# Improving a minibinder against a Rad51-like protein

The target is the DNA recombination and repair protein Rad51-like C-terminal domain-containing protein from Anaerolinea thermolimosa.

Target sequence: MNLAPYLDASTLVVFCGTQAVTHVANRLVAWLALRGPLGVIDAGNRLQPYRLAHFLREHTPQAEVFAQHIHLRRAFTAHQVVAALETTPALSTPLVVLDLLATFYDETLPLPQARVLLQRSLAHLERLRQTTPLFITVRPPSRPSRRDFLEAIYRSATVVFLDPEPSSALSQPHLL

Starting binder sequence: MISDEEILKLALKELKDYGEVLKKFGISFELFFEEEESAEKAKKELKKKGLPVDVVVDNYEKE

The predicted pose of the binder on its target:
């Protein structure tokens, strides 16, 4: 997977699916860390530091040096996702948001409030993408009542990569 | 909405799984809390465990 073209400003790259939030997440973070500093907002406990370390060590004997490029923030609520995005300065260093919608799918968060928080998140994503390469992983909701949240992310995306199906060996970019 | 107490409990559970890698690799790690008291408690507990974790107080979206 070649993501180098998306390291320019004004891009919002979305990976969607179960593989996106489990397997792609750690390879993406490691790949960016090998290139320079990055921020990571983990909204779903998706970063697996052992896998990250393994991937880095496959590419360098100095994995610890490159791992220090990672500034990890862990968000447990949709409110904290908004706060993490709001406090991220609009810089040229990449930002990865892992499992962005996980906290918005939480049924204990009332739907009207979830919608407000999502709109604020989208506004900050739009602010950031002007200078910051954005990489987001998401998964579909288990219930249809929050499907419009995923569709809002798709509408914001420069490109969407979907999980491969068994009959689809290559995932292609999708513009929505 | 989960409480600051529950957030700390969840964070410590997650860090049991990978805290040593974060420490070894010097990965910058931040947590969010609503109350300053909770953040100070968390900072003390994490420092006691030798984890390189910063805490941020953010009363964002609290009614």
């Amino acid at each position: 997977m070649n993501l180098a073209p998306y390291l320019d400003a004004s891009t919002l790259v979305v990976f969607c699916g179960t593989q996106a939030v489990t397997h792609v997440a750690n390879r993406l973070v490691a790949w960016l860390a090998l290139r320079g500093p990055l921020g990571v907002i983990d909204a779903g406990n998706r970063l697996q530091p052992y896998r990250l370390a393994h991937f880095l060590r496959e590419h360098t004997p100095q994995a610890e040096v490159f791992a220090q490029h990672i500034h990890l923030r862990r968000a447990f609520t949709a409110h904290q996702v908004v706060a993490a995005l709001e406090t991220t300065p609009a810089l040229s260093t990449p930002l990865v948001v892992l499992d962005l919608l996980a906290t918005f799918y939480d049924e204990t968060l009332p739907l009207p409030q979830a919608r407000v928080l999502l709109q604020r998140s989208l506004a900050h994503l739009e602010r950031l993408r002007q200078t910051t390469p954005l990489f987001i992983t998401v998964r579909p909701p288990s219930r249809p009542s929050r499907r419009d949240f995923l569709e809002a992310i798709y509408r914001s995306a420069t490109v969407v990569f979907l999980d491969p199906e068994p009959s689809s060996a290559l995932s292609q970019p999708h513009l929505l | 909405m989960i409480s600051d107490e529950e957030i700390l409990k969840l964070a410590l559970k997650e860090l049991k799984d990978y805290g040593e890698v974060l420490k070894k690799f010097g990965i910058s790690f931040e947590l969010f809390f609503e109350e300053e008291e909770s953040a100070e408690k968390a900072k003390k507990e994490l420092k006691k465990k030798g984890l390189p974790v910063d805490v941020v107080v953010d009363n964002y979206e609290k009614e």

All structures and binding effects described here are computed, and only experiments could confirm them.

1. What happens when binder Ile7, which rests against target Phe76 from the first helix, changes to Gln? Result: The candidate ranks lower than the starting design, which remains the current lead. Gln7 still touches Phe76 and adds a hydrogen bond to target Gln80. That bond may not repay the cost of putting a polar amide against an aromatic ring.

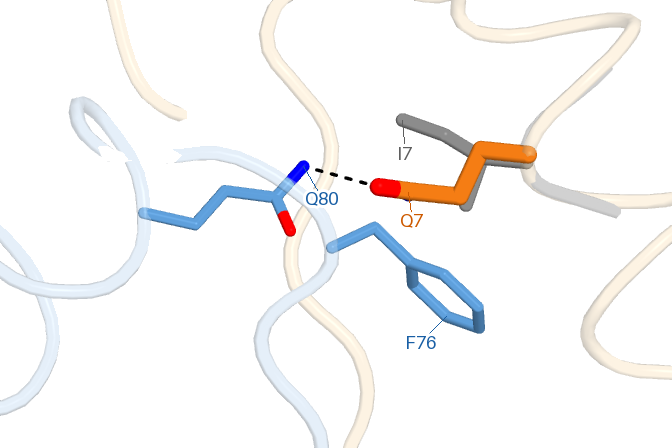
Ile7 to Gln beside target Phe76 and Gln80, with the old side chain gray, the new one orange and target residues blue. Only one of the repeated predictions is pictured each time, with dashes for its possible hydrogen bonds; the description keeps to bonds found in a majority of the models.

2. Binder Tyr18, further along that helix, lies against target Pro49 and Tyr50. How does Tyr18 to Lys fare? Result: Predicted affinity rises, and this candidate becomes the current lead. Lys18 gives up Tyr50 but keeps Pro49, and it hydrogen bonds to target Asn45 and the backbone of Leu47. This target loop probably favors a donor that can reach its polar groups.

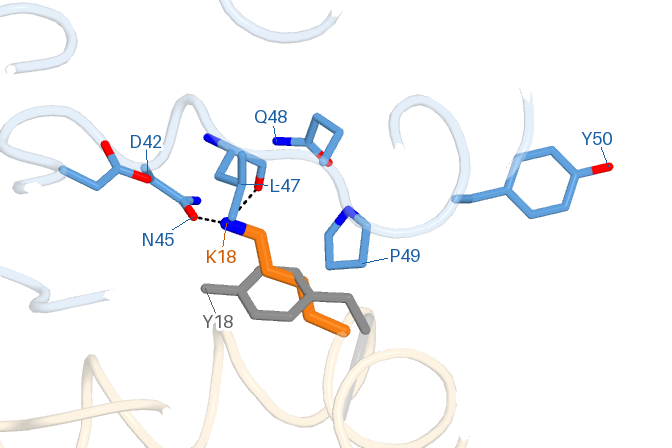
Tyr18 to Lys among target Asn45, Leu47, Pro49 and Tyr50.

3. In the binder, helix residue Glu14 touches target Asn45 and Phe76 and forms a salt bridge with Arg74, while strand residue Phe29 touches target Leu72 and Arg74. What follows from Glu14 to Ile together with Phe29 to Leu? Result: The pair scores far below the current lead. Ile14 touches Arg74 and Phe76 without a salt bridge, and Leu29 reaches only Leu72. The lost charge pair is a plausible cause, though this candidate cannot separate the replacements.

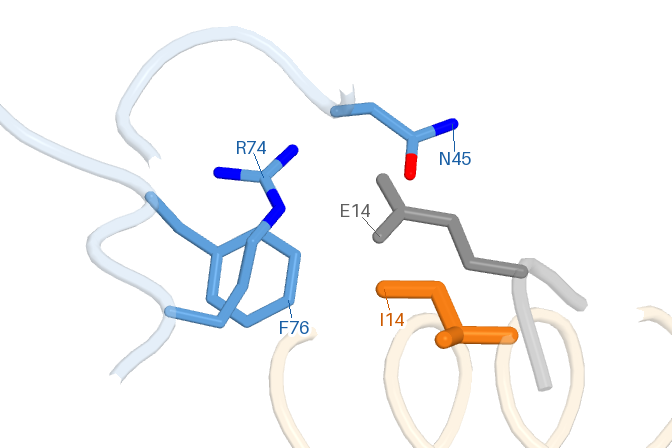
Glu14 to Ile near target Asn45, Arg74 and Phe76.

4. Binder Glu30 pairs its backbone with target strand residues Leu72 and Arg74, hydrogen bonds to His71 and touches Arg73. What if Glu30 to Asn accompanies Glu14 to Lys, at the salt bridge with Arg74? Result: A much weaker binder is expected. Neither new residue can be placed reliably. Repulsion between Lys14 and target Arg74 would make chemical sense, but there are no dependable contacts to support it.

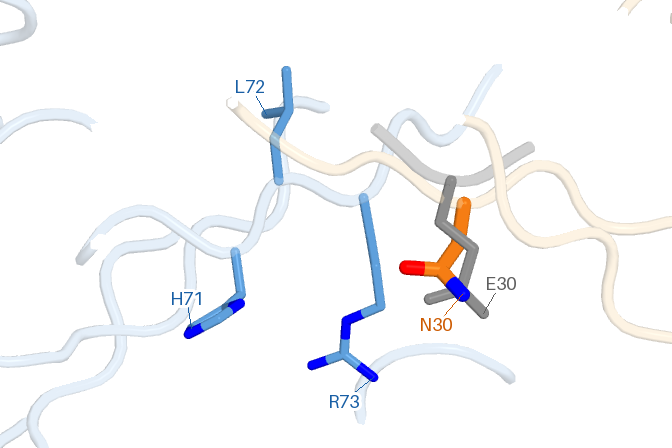
Glu30 to Asn alongside target His71, Leu72 and Arg73.

5. Binder Ile7 and Glu14 both touch target Phe76, and Glu14 also meets Asn45 and Arg74. How do Ile7 to Arg and Glu14 to Tyr perform together? Result: The combination is predicted to be deleterious. Arg7 only grazes target Phe76, Thr77 and Gln80, while Tyr14 lies against Asn45 and Arg74 with no charge to offer. Both looser packing around Phe76 and the missing salt bridge may contribute.

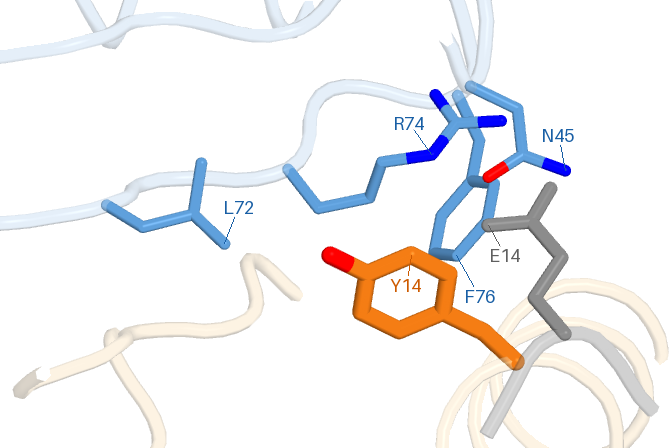
Glu14 to Tyr with target Asn45, Leu72, Arg74 and Phe76.

6. What does the single binder replacement Glu14 to Pro do at the site bordered by target Asn45, Arg74 and Phe76? Result: Predicted affinity falls sharply. The position of Pro14 is too uncertain to assign contacts. Proline removes the negative charge and lacks the backbone NH that a helix uses for hydrogen bonding, so it may disturb both the salt bridge and the helix.

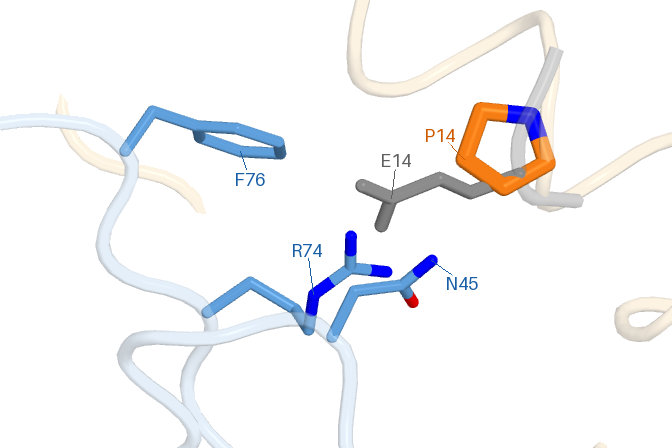
Glu14 to Pro near target Asn45, Arg74 and Phe76.

7. Binder loop residue Ile27 sits against target Ala67 and Ile70, and binder Glu30 runs along the target strand from His71 to Arg74. What is the effect of Ile27 to Thr with Glu30 to Asp? Result: This candidate ranks far lower than the current lead. Thr27 touches Ile70 and hydrogen bonds to the backbone of Ala67, while Asp30 preserves the strand pairing and the His71 bond. These contacts do not explain so large a drop.

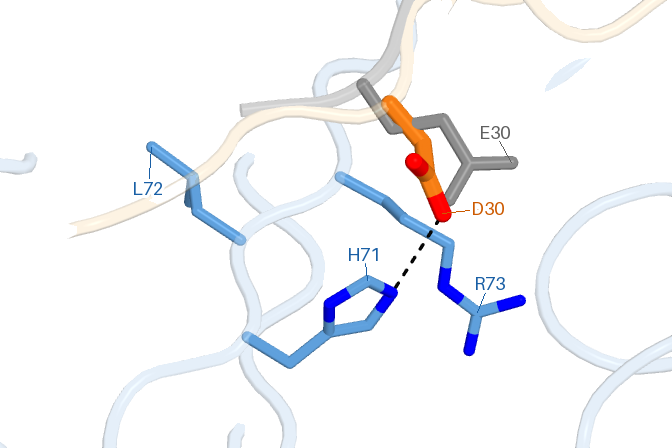
Glu30 to Asp beside target His71, Leu72 and Arg73.

8. Binder Phe25, late in the first helix, touches target Ala53, Ala63, Glu64 and Ala67, whereas the binder's terminal Glu63 has no lasting partner. How do Phe25 to Leu and Glu63 to Gln compare with the current lead? Result: The candidate scores above it, and both replacements carry forward. Leu25 keeps Ala53 and Ala67, and Gln63 remains unengaged. Binder Ile27 now reaches target Leu72, binder Tyr60 hydrogen bonds to target Gln80, and binder Lys24 no longer sits near the like-charged target Arg57. The smaller leucine may let the binder settle better, although the change in terminal charge could also matter.

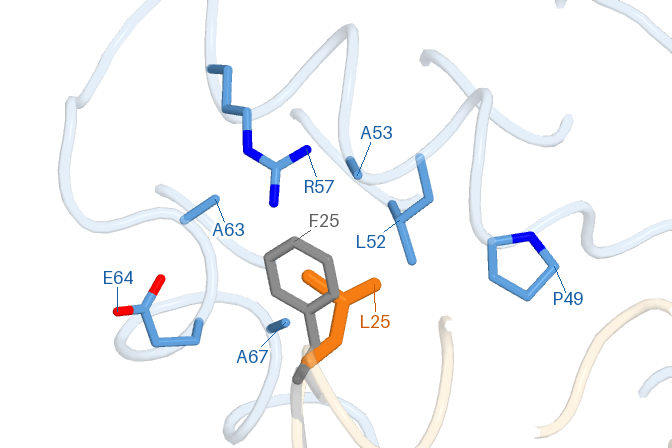
Phe25 to Leu facing target Ala53, Arg57, Ala63, Glu64 and Ala67.

9. Binder helix residue Leu22 touches target Pro49, and binder strand residue Phe32 nestles among target Arg73, Gln80, Ala83 and Ala84. What comes of Leu22 to Trp plus Phe32 to Asn? Result: The pair is predicted to be strongly deleterious. Trp22 adds contacts with target Leu47 and Leu72, but Asn32 retains only the backbone hydrogen bond to Gln80. Losing the aromatic packing is a likely cost, and the bulk of tryptophan may be another.

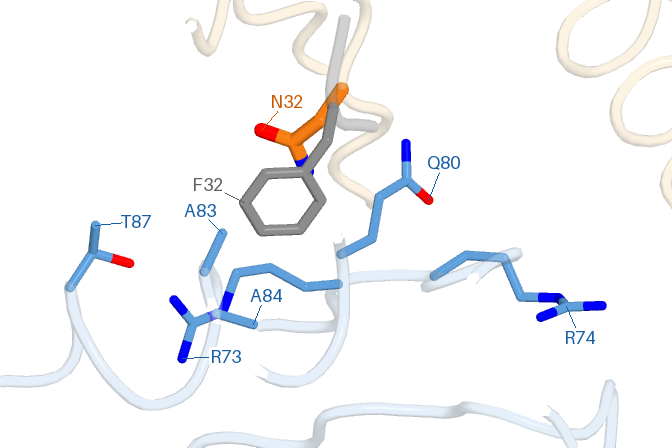
Phe32 to Asn among target Arg73, Gln80, Ala83 and Ala84.

10. Binder Lys18 hydrogen bonds to target Asn45 and the Leu47 backbone while touching Pro49. Where does Lys18 to His rank? Result: It ranks about level with the current lead, so Lys18 stays. His18 keeps the Asn45 bond and the Pro49 contact. The bond to Leu47 therefore seems dispensable, and the link to Asn45 may be what suits both residues to this site.

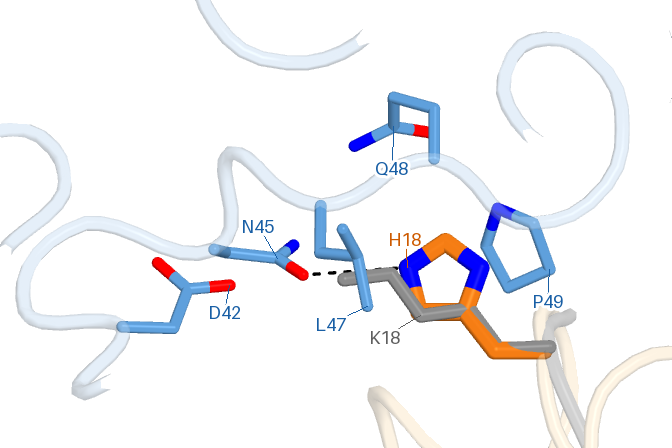
Lys18 to His near target Asn45, Leu47 and Pro49.

11. Binder Ile27 now touches target Ala67, Ile70 and Leu72. What does Ile27 to Tyr bring? Result: Predicted affinity is essentially unchanged, and the replacement is not kept. Tyr27 extends its reach to target Leu47, Pro49 and Leu52, but binder Leu22 loses Pro49 and binder Tyr60 loses its hydrogen bond to target Gln80. Gains around the ring may be offset by losses elsewhere.

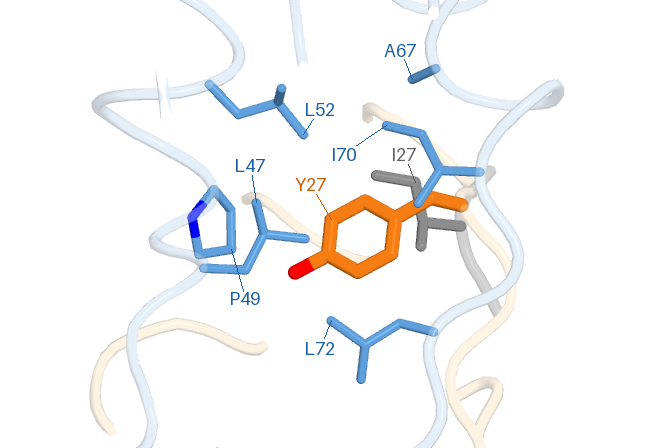
Ile27 to Tyr with target Leu47, Pro49, Leu52, Ala67, Ile70 and Leu72.

12. Near the binder's amino terminus, Ile2 leans on target Thr77. How does Ile2 to Leu fare? Result: The replacement is predicted to be neutral, and the current lead stands. Leu2 touches the same threonine, suggesting that this loop position accepts either branching pattern.

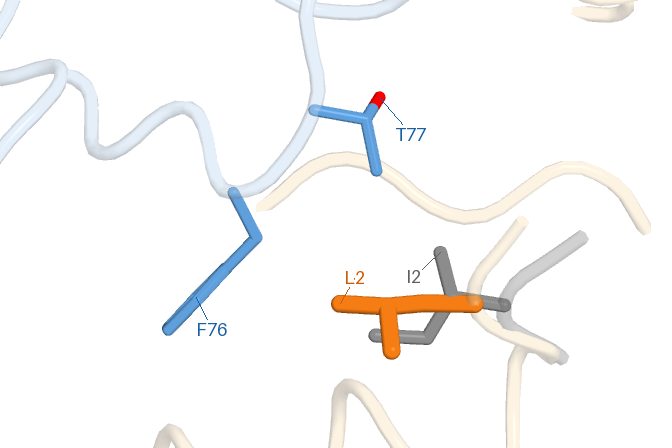
Ile2 to Leu beside target Phe76 and Thr77.

13. Binder Met1 has no persistent contact in the current lead, while binder Phe29 lies on target Leu72 and Arg74. What happens with Met1 to Gly and Phe29 to Leu? Result: The candidate is expected to be a stronger binder and becomes the current lead. Gly1 stays free of the target, Leu29 keeps both partners, and binder Leu31 regains a contact with Arg74. Neither replacement can take sole credit. Leucine appears acceptable at position 29, which points to Glu14 to Ile as the likelier problem in candidate 3.

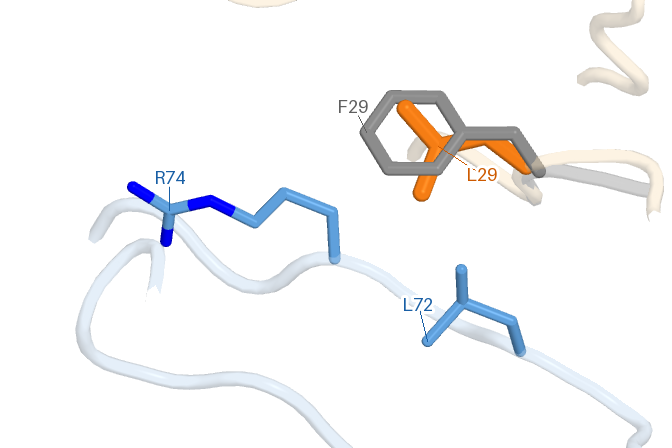
Phe29 to Leu against target Leu72 and Arg74.

14. Binder Glu14 still pairs with target Arg74 and touches Asn45 and Phe76, while binder Gln63 just brushes target Glu86 and Arg120. What do Glu14 to Leu and Gln63 to Glu produce? Result: Predicted affinity falls. Leu14 touches only Arg74, and Glu63 finds no stable partner. Binder Leu29 and Leu31 also lose Arg74, and binder Ala11 loses Phe76. The salt bridge may help organize this patch, though the terminal replacement could share the blame.

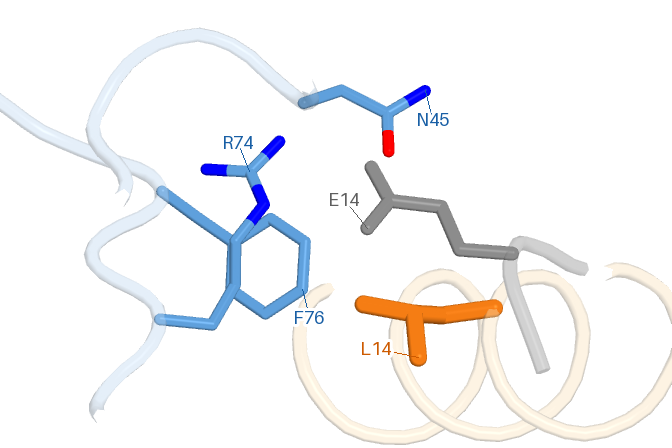
Glu14 to Leu near target Asn45, Arg74 and Phe76.

15. Binder loop residue Ser28 makes only glancing contact with target Leu72, and Glu40, in the binder's second helix, has no regular target partner. What about Ser28 to Pro with Glu40 to Lys? Result: The candidate scores about the same as the current lead and is set aside. Pro28 skims Leu72 as serine does, and Lys40 stays unengaged. Both side chains probably contribute little to this interface.

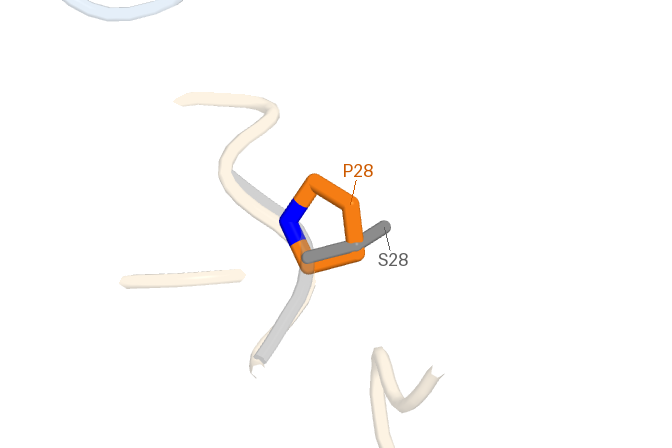
Ser28 to Pro, with no target residue close enough to be drawn.

16. Binder Leu10, in the first helix, touches target Phe76, and binder Ile27 touches target Ala67 and Leu72. How do Leu10 to Glu and Ile27 to Leu turn out? Result: Together they are predicted to be neutral, and neither carries forward. Glu10 still meets Phe76, perhaps through its methylene groups, while Leu27 shifts to target Ile70. Both sites seem to allow some variation, unless opposing effects cancel.

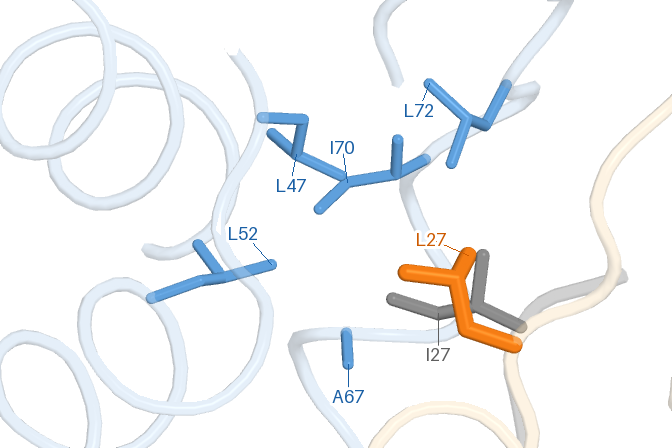
Ile27 to Leu among target Leu47, Leu52, Ala67, Ile70 and Leu72.

17. Binder Lys18 engages target Asn45, Leu47 and Pro49, and binder Leu25 rests on target Ala53 and Ala67. What follows from Lys18 to Glu with Leu25 to Tyr? Result: The candidate scores far below the current lead. Glu18 keeps Pro49 and forms a salt bridge with target Arg74, but the hydrogen bonds to the loop disappear. Tyr25 adds contacts with target Ala63 and Glu64 and a hydrogen bond to Arg57, while binder Glu30 loses its bond to target His71. The missing donor at position 18, the return of a large ring at position 25, or both may outweigh the new interactions.

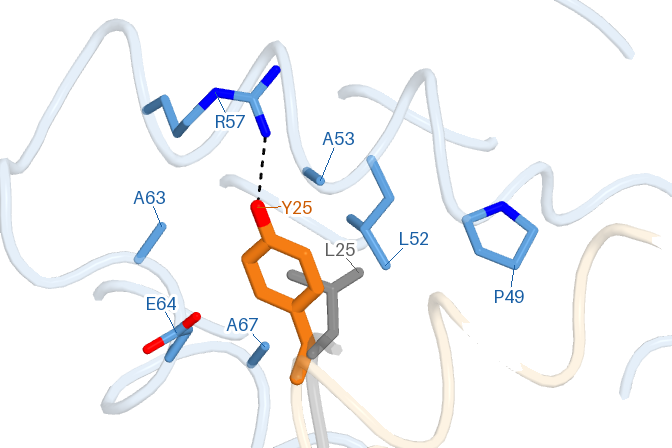
Leu25 to Tyr facing target Ala53, Arg57, Ala63, Glu64 and Ala67.

The best design overall is candidate 13, which ranks far higher than the start and has a confidently predicted interface. It carries Met1 to Gly, Tyr18 to Lys, Phe25 to Leu, Phe29 to Leu and Glu63 to Gln.

Final binder sequence: GISDEEILKLALKELKDKGEVLKKLGISLELFFEEEESAEKAKKELKKKGLPVDVVVDNYEKQ

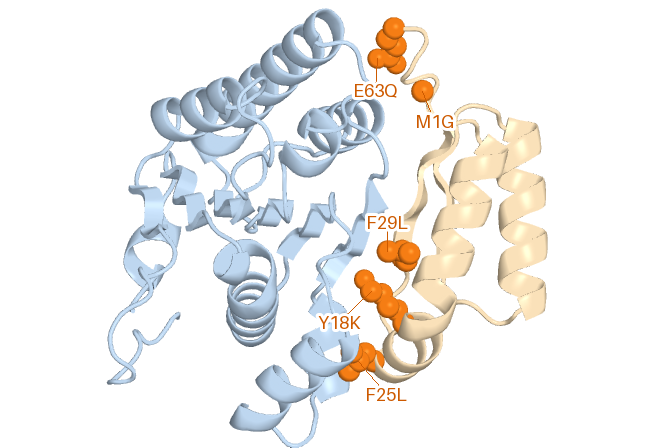
The final complex, with the target pale blue, the binder pale orange and side chains that differ from the start as orange spheres.

Against this target, the predictions favor a binder that presents a helix and a neighboring strand. On the helix, they favor Glu14 opposite target Arg74, since every candidate that replaces it ranks lower. Position 18 does best with a hydrogen bond partner for target Asn45, either Lys or His. Hydrophobic side chains surround these polar contacts: binder Ile7 meets target Phe76, binder Val21 and Leu22 meet target Pro49, and binder Leu25 meets target Ala53 and Ala67.

Along the strand, the favored arrangement pairs the backbone of binder Glu30 with target Leu72 and Arg74, flanks it with leucines, and sets binder Phe32 against target Arg73, Gln80, Ala83 and Ala84. Binder position 27, just before the strand, accommodates Ile, Tyr or Leu.

The predictions disfavor Gln at binder position 7 and Pro at position 14. Evidence from paired replacements, which is less certain, also argues against Glu18 with Tyr25, Trp22 with Asn32, and Thr27 with Asp30. An added hydrogen bond or a broader contact patch does not by itself raise predicted affinity, so each replacement is best judged by what it gives up as well as by what it adds.